Designing a minibinder against a cupin domain

This site poses a problem of mixed chemistry. Aromatic and aliphatic side chains lie among charges of both signs, and loops expose backbone groups that need hydrogen-bond partners. A binder must fit all of these at once. The target is a cupin domain-containing protein from the Terrabacteria group.

Target sequence: MKVTRVSSDEEGGSHFEDLDVPLEPSGYGSLSQLVPAAGVYFRETPVGGALDFHNAPRRQFIVNLSGCVEIETTDGEKRQLRAGDIMLADDVTGRGHITRDIEGPRRSLFLPLPEDFDIRPWQARDRG

Starting binder, 66 residues: QKRPLTEEQFEEIAEFAARRGGEMSENNIYYYAAIFLAENGYDFSEEPSEEQVKALAERIEELRRQ

Backbone model:
Amino acid sequence: MKVTRVSSDEEGGSHFEDLDVPLEPSGYGSLSQLVPAAGVYFRETPVGGALDFHNAPRRQFIVNLSGCVEIETTDGEKRQLRAGDIMLADDVTGRGHITRDIEGPRRSLFLPLPEDFDIRPWQARDRG
Amino acid sequence: QKRPLTEEQFEEIAEFAARRGGEMSENNIYYYAAIFLAENGYDFSEEPSEEQVKALAERIEELRRQ
């Protein structure tokens, strides 16, 4: 299952990384290992708004339910996320990223994660 | 209609936002204010007024220089 990560390098620049959540097959569907979360925020954002460069206030998933958001990293790369797309906002330091709501209203869930959350099992390098 | 931030909320939000990187546009300040209030158990009876957003921008800049 794809997750788009935004994280900071040592110089404070932000970058995208594609993560893949391993799912274990069962007799009915597939399931990941349990990921603990502190809770859930329900959020609605109007179309046409933007946040200039900002970093994540904490490590969190952002699950998009409707609308379209464009995320821009400091290297100028842009990605559009829509219903069903999941972002890991992991750029808790540095310059952060730009957010532009290009179709809306956008409905989303924010799921704050523990500081010690380990992304390595979701990274292609670590699977290898 | 929501009331403006209290003096305590104003200063707490300014300190929280001043630790963030990036820019402090008005929308960024509204965003950080909302996140701070939710995370600290406030019931959203208050939000920054337009005048307070401008004052927060100045206060945040002052704090970042320290």

All structures here are models, and every verdict on binding is computed rather than measured. The binder meets the target mainly through its second helix and the loop before it. Each mutant is compared with the incumbent, the best design so far, which is initially the starting binder. Mutations are always in the binder.

What happens to binding with N to T at position 27?

Prediction: It likely goes down sharply. N27, in the second helix, hydrogen bonds to the backbone of target A50. Threonine instead rests against target L51, and binder G21 gains a backbone hydrogen bond to target N55. These seem poor compensation for the amide's bond.

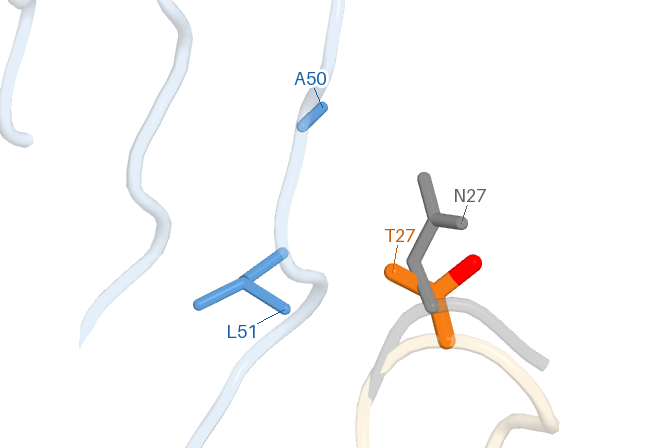
N to T at position 27 beside target A50 and L51, with the old side chain gray, the new one orange and target residues blue. Here and below, any dashes link polar atoms that lie close in one sampled model; the description keeps to bonds found in a majority of the models.

Up, down, or flat: binding after Y to Q at position 31?

Prediction: Far down. Y31, also in the second helix, lies against target R43, L51 and H54. Glutamine cannot be placed with confidence, which suggests that a flexible polar chain is a poor substitute for a broad ring.

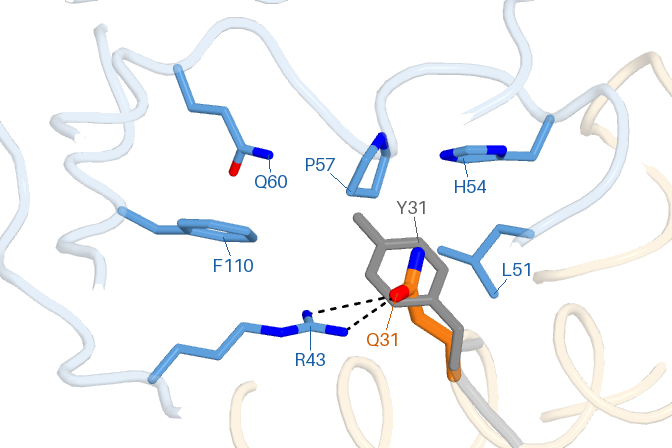
Y to Q at position 31, with target R43, L51, H54 and their neighbors.

Would E to Q at position 23 hurt how this binder sticks to the target?

Prediction: Yes, it is expected to hurt. Loop residue E23 touches target D52, despite their shared negative charge, and forms a backbone-to-backbone hydrogen bond with target F53. Glutamine keeps both contacts and removes the repulsion, while binder R20 and Y31 gain packing on target P57 and G21 bonds to target N55. The contacts do not explain the loss.

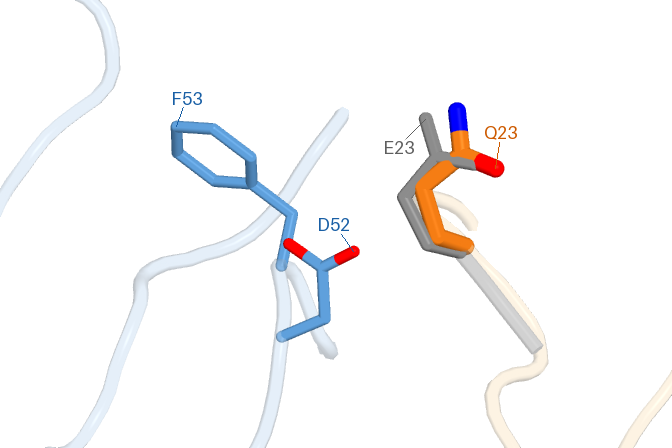
E to Q at position 23, with target D52 and F53.

What happens to binding with G to T at position 21?

Prediction: It likely falls steeply. G21, in the loop, only grazes target F53, H54, N55, G94 and R95. Threonine adds hydrogen bonds to N55 and the G94 backbone, so its cost may lie in crowding or in straining a bend that glycine makes easily.

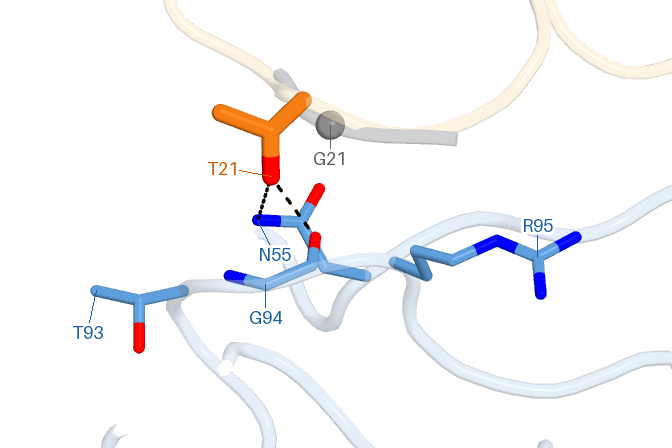
G to T at position 21, with target N55, T93, G94 and R95.

Up, down, or flat: binding after E to D at position 23?

Prediction: About flat. The shorter acid still touches target D52, still faces its like charge, and keeps the backbone bond to target F53. Binder S25 gains a hydrogen bond to D52, with no evident benefit. E23 stays.

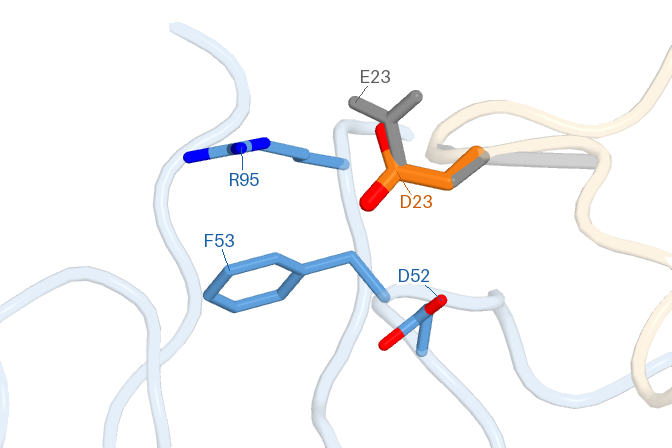
E to D at position 23, with target D52, F53 and R95.

Would G to D at position 22 weaken the binder's hold?

Prediction: Yes, it is expected to weaken it greatly. Loop residue G22 brushes target F53, G94 and R95. An acid might seem a natural partner for that arginine, but the model finds no reliable placement for it.

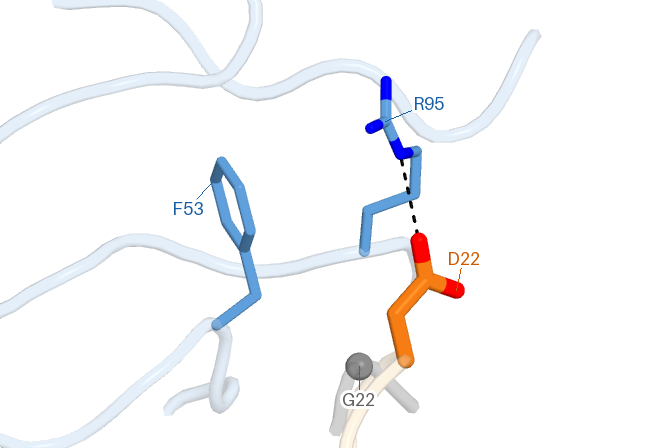
G to D at position 22, with target F53 and R95.

What happens to binding with G to K at position 22?

Prediction: It likely drops a long way. Lysine also has no dependable placement where glycine skims the target. Since opposite charges fare alike, limited room or backbone geometry is a likelier cause than charge.

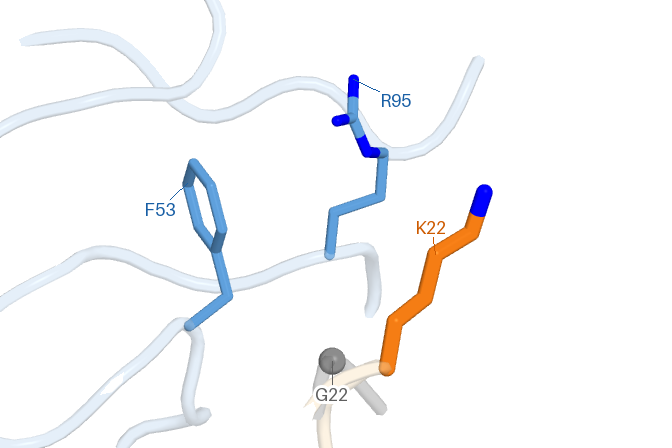
G to K at position 22, with target F53 and R95.

Up, down, or flat: binding after E to I at position 23?

Prediction: Essentially flat, so E23 stays. Isoleucine sheds the charge and keeps the packing on target D52 and the backbone bond to target F53, while binder G21 bonds to target N55. A backbone contact can survive very different side chains, which may explain the tolerance, though not the glutamine result.

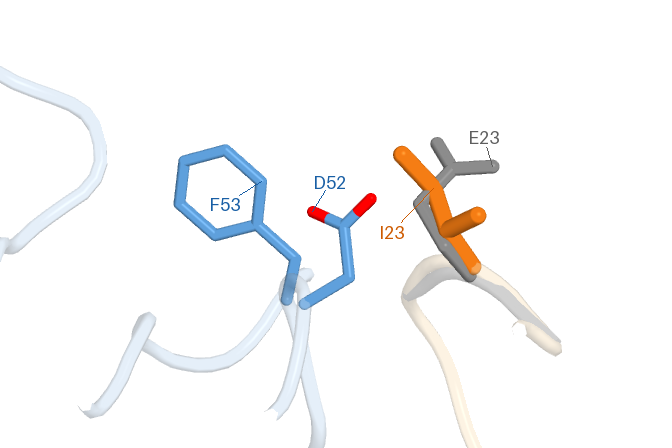
E to I at position 23, with target D52 and F53.

Would Y to F at position 31 hurt binding?

Prediction: No, it should help, and this mutant becomes the incumbent. The ring keeps its contacts with target R43, L51 and H54 and now also reaches P57 and F110. Without the hydroxyl, it plausibly settles better among these nonpolar neighbors. Binder G21 also gains its bond to target N55, but that bond appears in less successful mutants too.

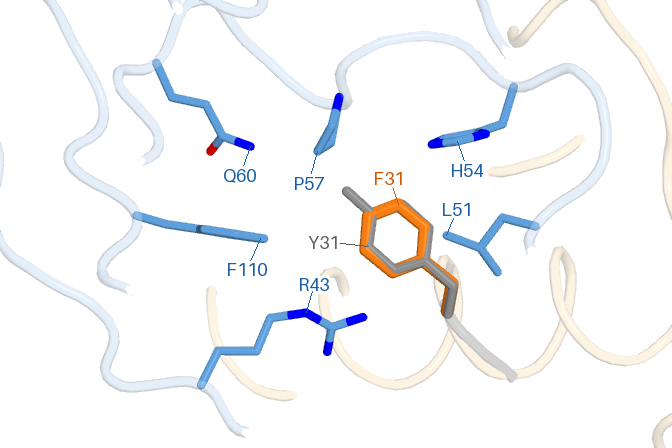
Y to F at position 31, with target R43, L51, H54, P57, Q60 and F110.

What happens to binding with F to L at position 31?

Prediction: It likely goes down sharply. Leucine retains only target L51 from the ring's partners, and binder N28 stops packing against target D52. Hydrophobicity alone appears insufficient without the reach and flat face of a ring.

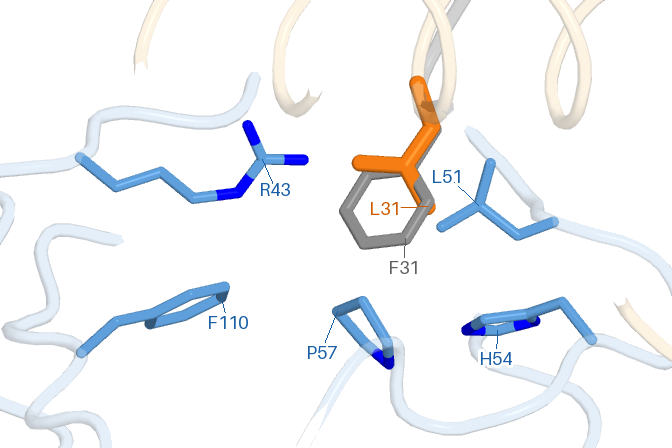
F to L at position 31, with target R43, L51, H54, P57 and F110.

Up, down, or flat: binding after R to K at position 20?

Prediction: Up, and K20 joins F31 in the incumbent. In the loop, R20 lies against target P57 and hydrogen bonds to its backbone. Lysine does both and also packs against target N55. Its slimmer tip may fit this target loop better while still donating to a backbone carbonyl.

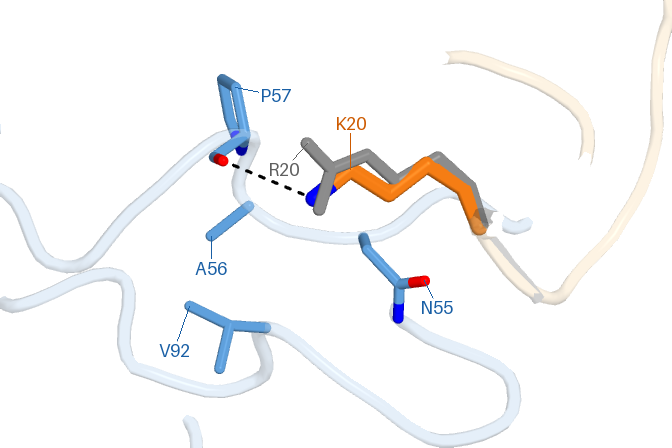
R to K at position 20, with target N55, A56, P57 and V92.

Would E to D at position 39 hurt how the binder sticks?

Prediction: No, it is expected to help, and D39 is carried forward. E39, in the second helix, packs against target R58 and forms a salt bridge with it. Aspartate gives up the packing but keeps the bridge, and adds side-chain and backbone hydrogen bonds to target Y41. Elsewhere, binder F16 meets target P57, and K20 gains bonds to the backbone of target A56 and V92. The shorter acid may let the whole binder seat more closely.

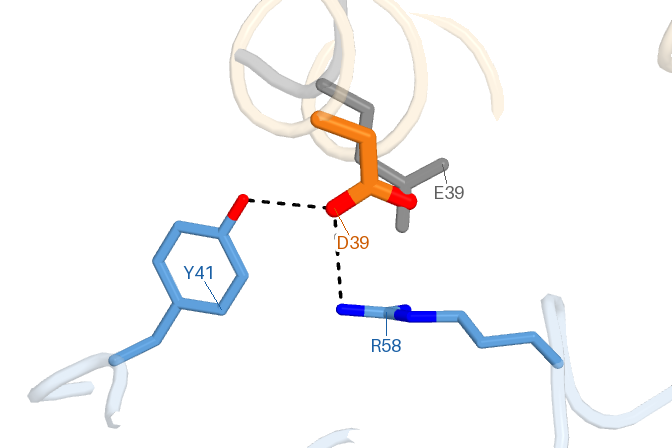
E to D at position 39, with target Y41 and R58.

What happens to binding with D to Q at position 39?

Prediction: It likely falls steeply. Glutamine touches and hydrogen bonds to target R58, but the salt bridge and the bonds to target Y41 disappear. Binder F16 also leaves target P57, and F31 leaves target F110. Glutamine is about as long as the original glutamate, so the missing charge probably matters as well as length.

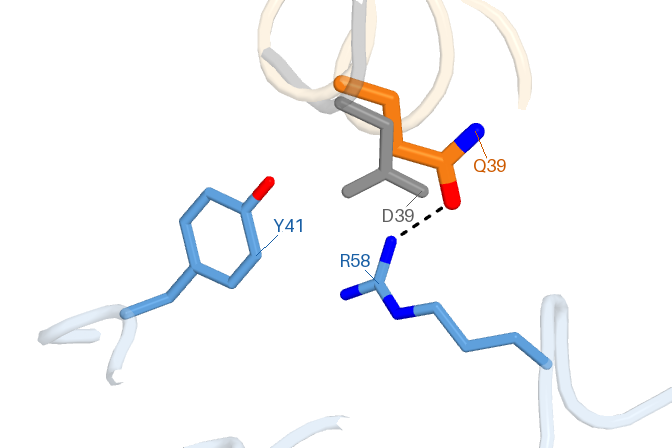
D to Q at position 39, with target Y41 and R58.

Up, down, or flat: binding after K to E at position 20?

Prediction: Far down. Glutamate keeps only the packing on target N55, losing the bonds to the backbone of target A56, P57 and V92. Both it and binder F16 lose touch with P57. A carboxylate cannot donate hydrogen bonds to carbonyls as lysine and arginine can, which likely explains the drop.

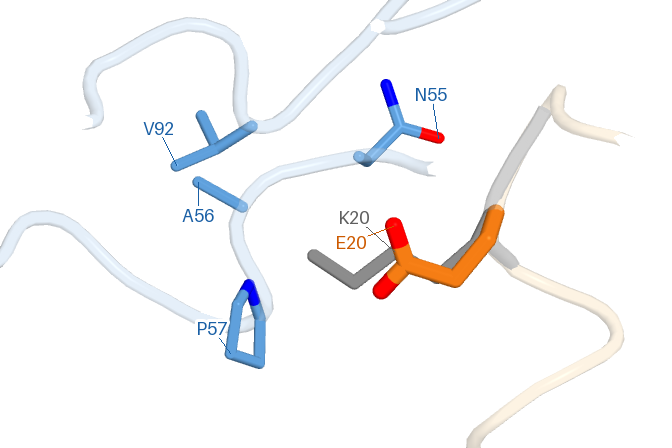
K to E at position 20, with target N55, A56, P57 and V92.

Would G to K at position 22 hurt binding now that the incumbent carries K20, F31 and D39?

Prediction: Yes, it is again expected to hurt badly. Lysine finds no lasting partner on the target. Neighboring binder E23 now leans on target F53, losing its backbone bond there and its contact with target D52, while D39 gains packing on target R58. A side chain at position 22 seems to push the loop out of place.

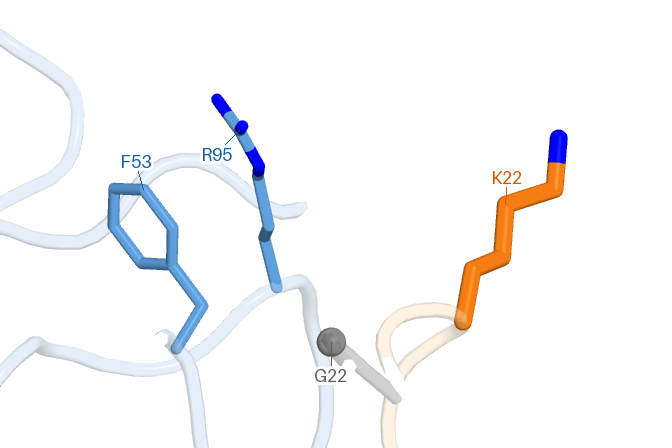
G to K at position 22, with target F53 and R95.

What happens to binding with N to Y at position 27?

Prediction: It likely goes down. Tyrosine only skims target A50 and L51, and binder F31 loses contact with target R43 and F110. As with threonine, the hydrogen bond to the A50 backbone is gone, suggesting that asparagine has the length and donor group this spot needs.

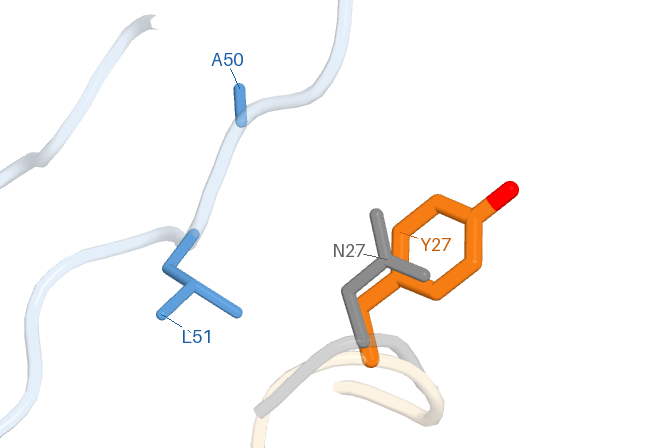
N to Y at position 27, with target A50 and L51.

Up, down, or flat: binding after G to L at position 21?

Prediction: Far down. Leucine keeps glycine's backbone bond to target N55 and adds packing on target G94. As with threonine, added contact accompanies weaker predicted binding, perhaps because any side chain strains or crowds this loop.

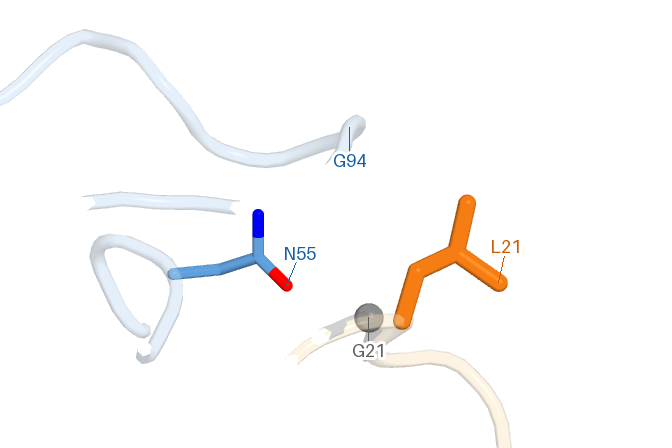
G to L at position 21, with target N55 and G94.

The best design overall combines R to K at position 20, Y to F at position 31 and E to D at position 39. It is predicted to bind far better than the starting binder, and its interface is modeled with confidence.

Final sequence: QKRPLTEEQFEEIAEFAARKGGEMSENNIYFYAAIFLADNGYDFSEEPSEEQVKALAERIEELRRQ

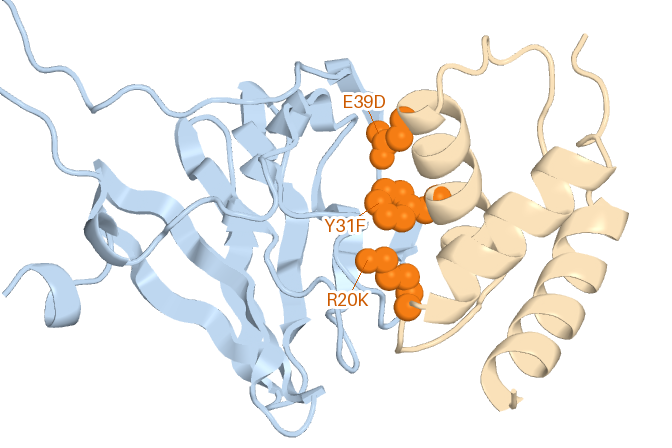
The final complex, with the target pale blue, the binder pale orange and the side chains that differ from the start as orange spheres.

For this target, the predictions favor a nonpolar aromatic ring at binder position 31, against target R43, L51, H54, P57 and F110. They favor lysine at position 20, donating to the target's loop backbone, and a short acid at position 39, linking target Y41 and R58. Asparagine at position 27 supplies the bond to the target A50 backbone. Binder F16, N28, Y32, I35 and A38 also contact the target in the final model, but no mutant tests them.

The predictions also favor keeping glycine at positions 21 and 22. Position 23, which bonds through its backbone, accepts glutamate, aspartate or isoleucine but fares worse with glutamine, so removing its like charge offers no predicted gain. The changes to avoid are side chains on those glycines, an acid at position 20, loss of the ring at 31, threonine or tyrosine at 27, and a neutral amide at 39.